Biochemist: How does a small helical protein grip a surface where leucine, isoleucine and valine lie among charged side chains and exposed backbone? It has to cover the greasy part without leaving polar groups short of partners. The target is a response regulatory domain-containing protein from Spirochaetales, or possibly one domain of it.

Target sequence: MKTIRNVLILVDEADTIKEVGRQLASYMAPVHVAIVDAADFAATDLLPADAYFLGCQEPHPARFCEVERVLKGINLAGRPCGLFTLSSKSAIEYLRSISQDAELAVFSEPLFFESLKPVDRAPKVKAWVHAVLGRS

Starting minibinder, 71 residues: NNSVEELLRQIRKYFKKNAAYFEKYPEDIEGVEQLIRVARQYVEEEGSEEAMKLYEELEKEIKELMRRFRQ

The predicted pose of the binder on its target:
Amino acid sequence: MKTIRNVLILVDEADTIKEVGRQLASYMAPVHVAIVDAADFAATDLLPADAYFLGCQEPHPARFCEVERVLKGINLAGRPCGLFTLSSKSAIEYLRSISQDAELAVFSEPLFFESLKPVDRAPKVKAWVHAVLGRS
Amino acid sequence: NNSVEELLRQIRKYFKKNAAYFEKYPEDIEGVEQLIRVARQYVEEEGSEEAMKLYEELEKEIKELMRRFRQ
């Protein structure tokens, strides 16, 4: 599990969260990345991934209902996970709770995208992605 | 409404798509087995006769493949 070849990015329906997800993926080459809207989530999307990024703006988004239910019953222990949102601490608390249900190795620092000055977003988000994936 | 049936169909599709991979790497089927256990829980809580039938068919398919790996 040391080599990360596949990443799953789960996002809610908010266009800005999806845009952040695409930005995260742009820093992950040569990793294969699947960006999945939670409304289109299939439980089997979890299986090939070596690392996970979960993002939403509101806690308990309706579209995450199936994600929550599956994560309660599966063990993904040791796989890295990064949590992101635009500005919502409660969304991060929600995402941490469901990630911990599956024993994901949640990176200690979540990403609050809107807390970053625009000039800092590219370098700081890139550094954060690399930190979650265990790159220097 | 039919989240149980959708889960079972997703597992079956994934398993069939990756059957050759699992013949080569049988230890990696553990994730599929975990999702089958999730699906069983769904069936017991909210399932129908149709969902139970799909669950039974899926379990048979996976057991057959597992026998091939062990032999």

Structural biologist: All the structures and binding outcomes we discuss come from a model, and none is a measurement. On the binder's first helix, Q10 lies against target A42 and hydrogen bonds to the backbone of A43, while Y14 covers target T44 and L47. On its second helix, Q34, L35 and V38 meet the patch around target G73 and I74. Further along, binder Y42, E45 and E46 gather around target R69.

Biochemist: The first trial is E45W, in the binder's second helix. What happens?

Structural biologist: It is predicted to destabilize the complex greatly. E45 forms a salt bridge with target R69, and with tryptophan there the binder cannot be placed reliably. A large neutral ring is probably a poor substitute for that charge pairing. The starting sequence remains the best design so far.

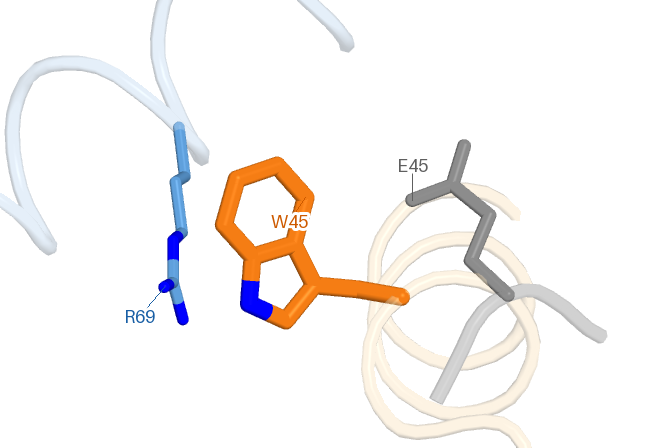
Binder mutation E45W beside target R69, with the old side chain gray, the new one orange and the target's residues blue. Here and below, any dashes link polar atoms that lie close in one sampled model; a bond that most other predictions lack is treated as absent in the text.

Biochemist: What about G31S, earlier in that helix?

Structural biologist: By the model, the design is far less likely to bind. G31 just grazes target L47, and the serine variant has no dependable docked position. Glycine has no side chain, so there may be too little room for even a small one.

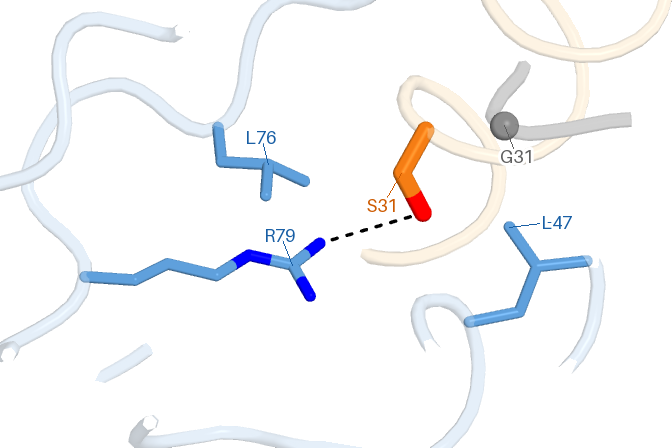
Binder mutation G31S with target L47, L76 and R79.

Biochemist: And S3G with L7V, in the first helix?

Structural biologist: Together they are expected to hurt badly. S3 only brushes target R69, as L7 does target A43, yet the binding arrangement becomes uncertain. Such light contacts hardly explain it. Both replacements are poorer helix formers, which could matter, but I cannot separate their effects.

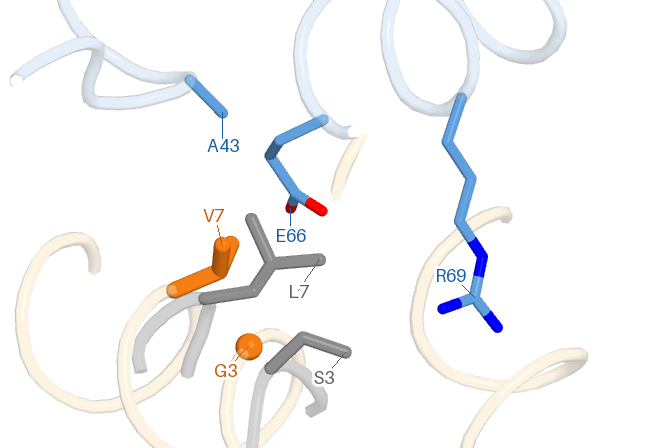
Binder mutations L7V and S3G, laid onto the earlier design's pose, with target A43, E66 and R69.

Biochemist: How does Y14A combined with Y42W fare?

Structural biologist: The pair is predicted to be strongly destabilizing. Y14 rests on target T44 and L47, and Y42 on target R69, whereas the variant has no convincing placement. Alanine would give up an aromatic cover for that leucine, although this trial alone cannot assign the loss to either mutation.

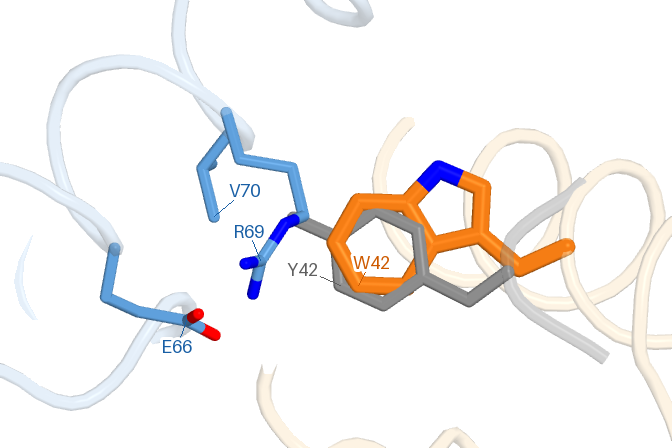
Binder mutation Y42W with target E66, R69 and V70.

Biochemist: What does E46G do, in the loop after the second helix?

Structural biologist: The predicted likelihood of binding is about unchanged. E46 has a salt bridge to target R69, and glycine keeps no lasting contact with the target. That bridge seems dispensable, perhaps because binder E45 can pair with the same arginine. The mutation is not carried forward.

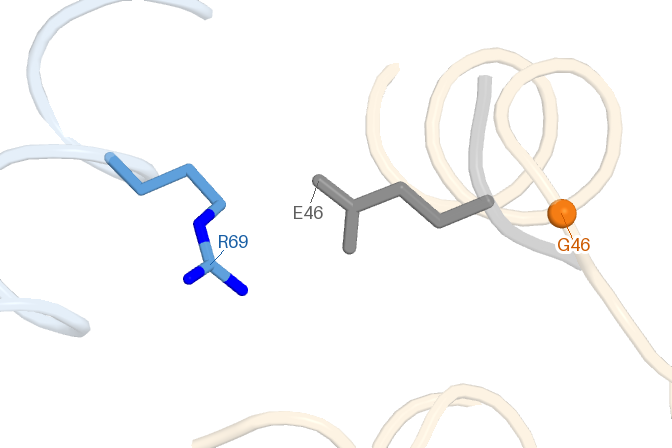
Binder mutation E46G with target R69.

Biochemist: Suppose both acids change, as E45Y and E46D?

Structural biologist: Binding becomes much less likely, by the model. Both glutamates pair with target R69 beforehand, and afterward the interface is too uncertain to describe. Given E45W, I suspect the loss of charge at position 45, but the two mutations are not tested apart here.

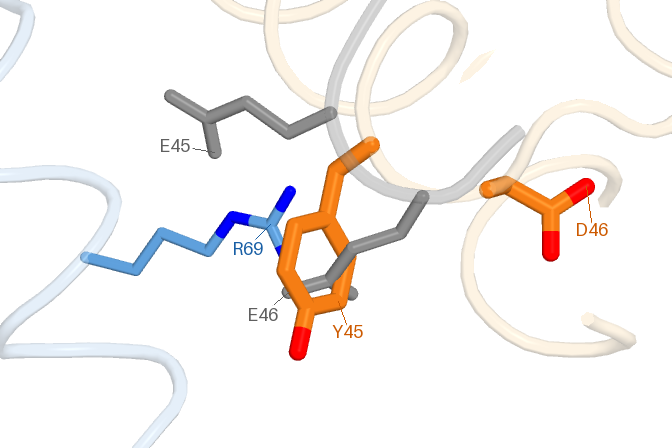
Binder mutations E45Y and E46D with target R69.

Biochemist: The next trial pairs L35Q with E45F.

Structural biologist: That is expected to hurt severely. L35 sits in the middle of the interface, against target A43, T44, L47 and I74, and E45 pairs with target R69. No reliable complex emerges for the variant. It puts a polar amide in a largely nonpolar patch and removes a charge, and either could be enough.

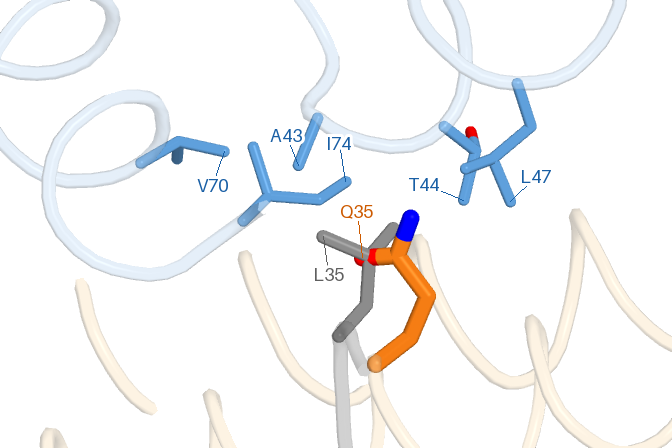
Binder mutation L35Q, laid onto the earlier design's pose, with target A43, T44, L47, V70 and I74.

Biochemist: And L35N by itself?

Structural biologist: It is predicted to destabilize the complex sharply. The leucine's snug fit between target L47 and I74 gives way to an uncertain placement, and this time position 35 alone is responsible. Asparagine is shorter and polar, so it probably fills the space poorly and is costly to strip of water.

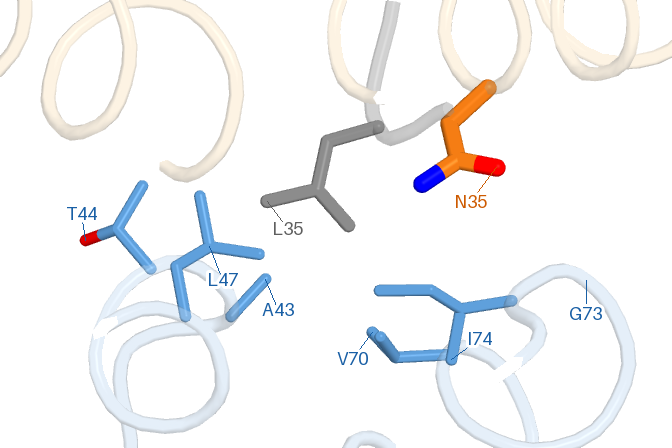
Binder mutation L35N, laid onto the earlier design's pose, with target A43, T44, L47, V70, G73 and I74.

Biochemist: What comes of D28E with E46D?

Structural biologist: This design is more likely to bind, by the model. Position 28, in the second helix, has no persistent target contact with either acid. In the loop, D46 does not hold the salt bridge that E46 makes with target R69. Both mutations keep the charge and alter its reach, but these contacts do not explain the gain. The pair is carried forward as the best design so far.

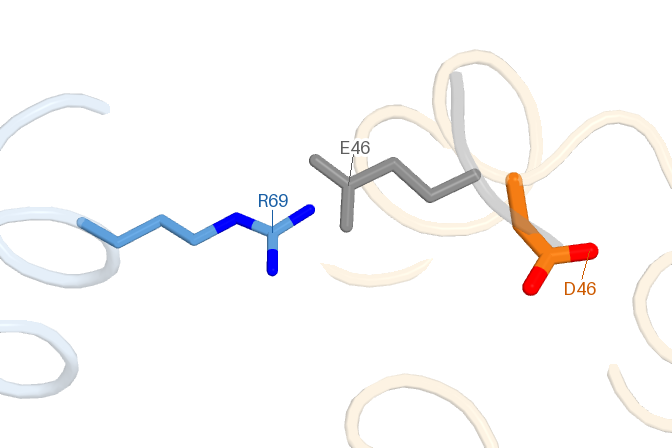
Binder mutation E46D with target R69.

Biochemist: On that background, what does V38I do?

Structural biologist: It is expected to hurt a great deal. Isoleucine lies against target G73, just as valine does, but contacts disappear elsewhere. Binder Q10 loses its hydrogen bond to the target A43 backbone, Y42 its packing against target E66, and E45 its bridge to target R69. The extra carbon may prop the second helix away from a close-fitting surface.

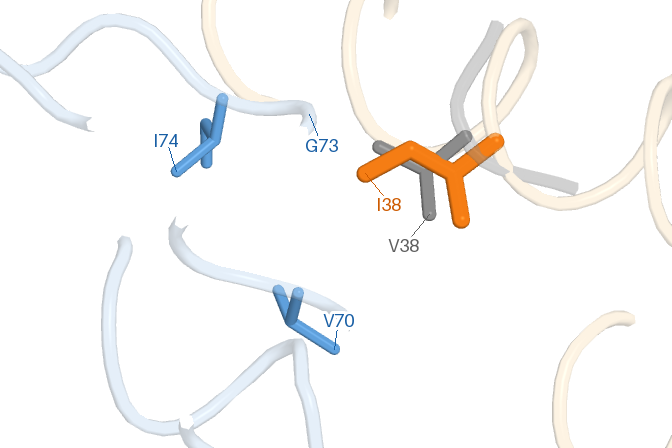
Binder mutation V38I with target V70, G73 and I74.

Biochemist: How about G31K?

Structural biologist: The model makes binding far less likely. Where glycine sits lightly against target L47, lysine leaves the binder without a well-defined position. Since serine also fares poorly, crowding is a simpler inference than an effect of charge.

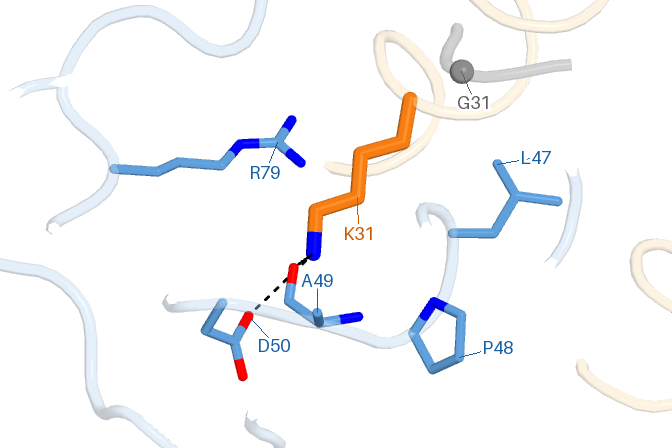
Binder mutation G31K with target L47, P48, A49, D50 and R79.

Biochemist: And Q34N, in the same helix?

Structural biologist: A large destabilization is predicted. Q34 lies along target I74 and N75 and hydrogen bonds to the N75 backbone, while the variant gives no trustworthy arrangement. Asparagine has the same amide on a chain one carbon shorter, so it may fail to reach.

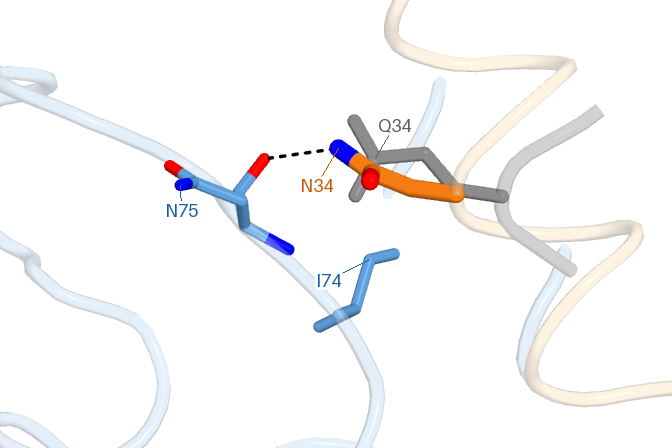
Binder mutation Q34N with target I74 and N75.

Biochemist: Back in the first helix, what about I11T?

Structural biologist: That mutation is expected to hurt greatly. I11 only skims target T44, yet with threonine the docking becomes unreliable. The contact seems too slight to account for this, so the isoleucine may instead support the binder's own fold.

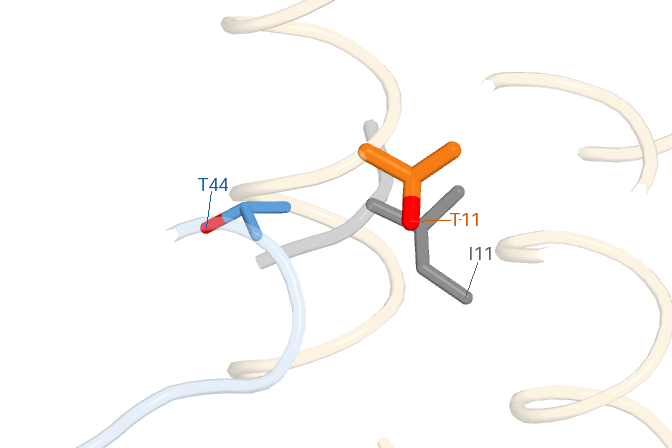
Binder mutation I11T with target T44.

Biochemist: What happens with Y42W alone?

Structural biologist: It is predicted to stabilize the complex. In the design carrying D28E and E46D, Y42 rests against target E66 and R69 and hydrogen bonds to E66. Tryptophan gives up that bond, stays against both residues and also reaches target V70. The broader nonpolar contact probably outweighs the lost bond. This points toward Y14A as the trouble in the earlier pair, though the background differs. W42 joins the best design so far.

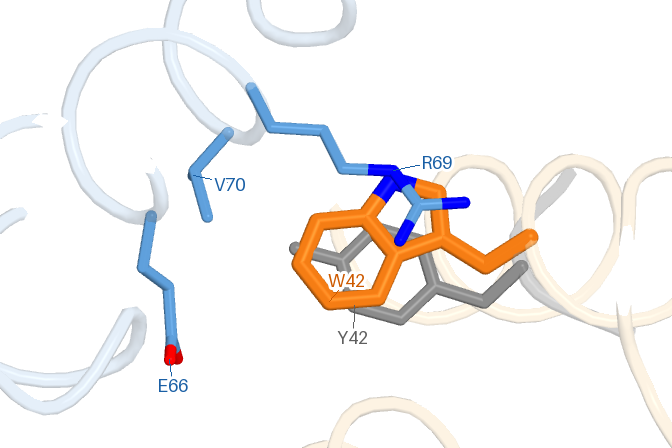
Binder mutation Y42W with target E66, R69 and V70.

Biochemist: From there, how do V32I and W42F fare together?

Structural biologist: They leave the design much less likely to bind, by the model. In the second helix, I32 presses on target L47, which valine scarcely reaches. Meanwhile F42 keeps target R69 but loses E66 and V70. The smaller ring is a plausible cause, though crowding at position 32 could contribute.

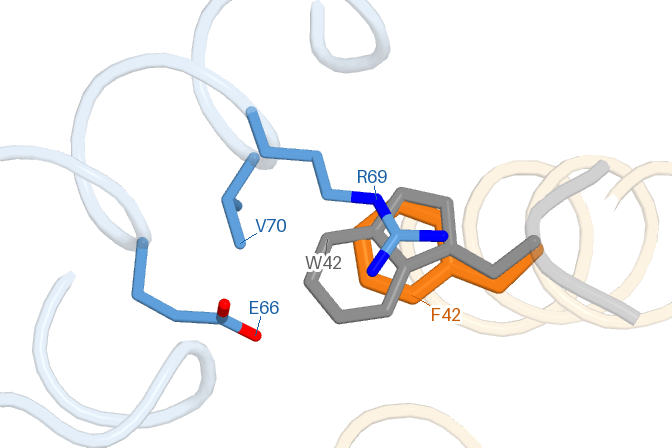
Binder mutation W42F with target E66, R69 and V70.

Biochemist: And L7I with W42V?

Structural biologist: The combination is predicted to destabilize the complex severely. Position 7 trades a faint contact with target A43 for one with target E66. V42 retains only R69 among the tryptophan's target partners, and binder E45 loses its salt bridge to that arginine. Valine probably covers too little surface, but L7I may share the responsibility.

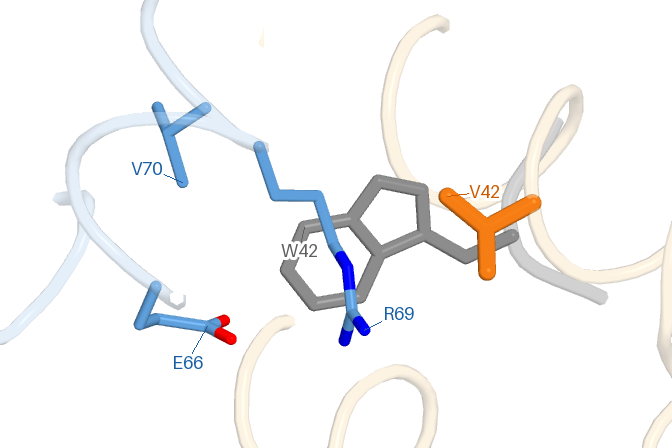
Binder mutation W42V with target E66, R69 and V70.

Biochemist: What about G31Y with W42Q?

Structural biologist: They are expected to hurt badly. Beforehand, G31 sits close to target L47 and W42 spans target E66, R69 and V70. Afterward, the model finds no credible way to seat the binder. Bulk at position 31 and loss of the ring at 42 are both reasonable suspects.

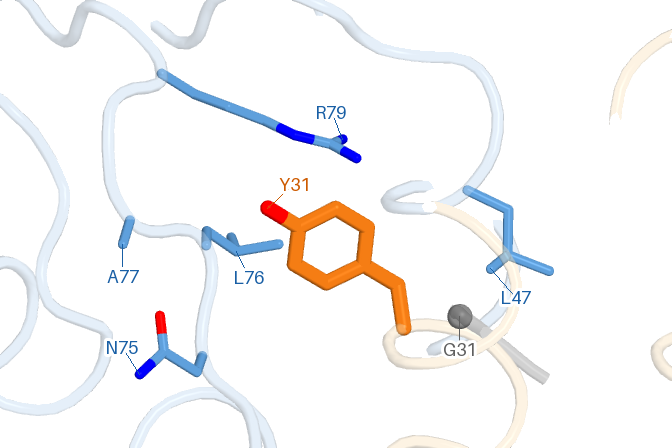
Binder mutation G31Y with target L47, N75, L76, A77 and R79.

Biochemist: Which design comes out best overall?

Structural biologist: The one carrying D28E, Y42W and E46D: NNSVEELLRQIRKYFKKNAAYFEKYPEEIEGVEQLIRVARQWVEEDGSEEAMKLYEELEKEIKELMRRFRQ

By the model, it is more likely to bind than the starting design, and its interface is predicted with confidence. Here D46 does form a salt bridge with target R69, so that contact varies between predictions.

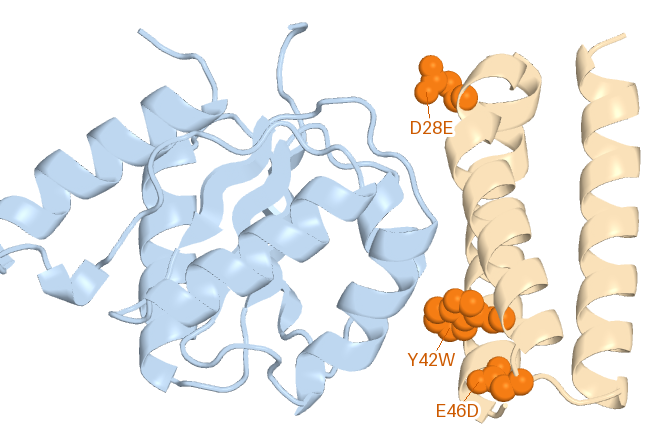
The whole final complex, with the target pale blue, the binder pale orange and the side chains changed by D28E, Y42W and E46D as orange spheres.

Biochemist: So what does this target want from a binder?

Structural biologist: The predictions favor a close-fitting nonpolar center, with binder L35 against target A43, T44, L47 and I74, and the aromatic Y14 beside it. Around that, they favor glutamines at binder positions 10 and 34 that reach the target backbone at A43 and N75, although Q10 is never varied. They prefer tryptophan at 42, spanning target E66, R69 and V70, and an acid at 45 to pair with R69. Loop position 46 is more forgiving.

They argue against adding bulk at binder G31 or V38, making L35 polar, shortening Q34 or replacing E45 with an aromatic ring. Shrinking Y14 or W42 also looks unfavorable, though that evidence comes from paired mutations. Even a residue with little target contact, such as binder I11, can matter greatly to predicted binding.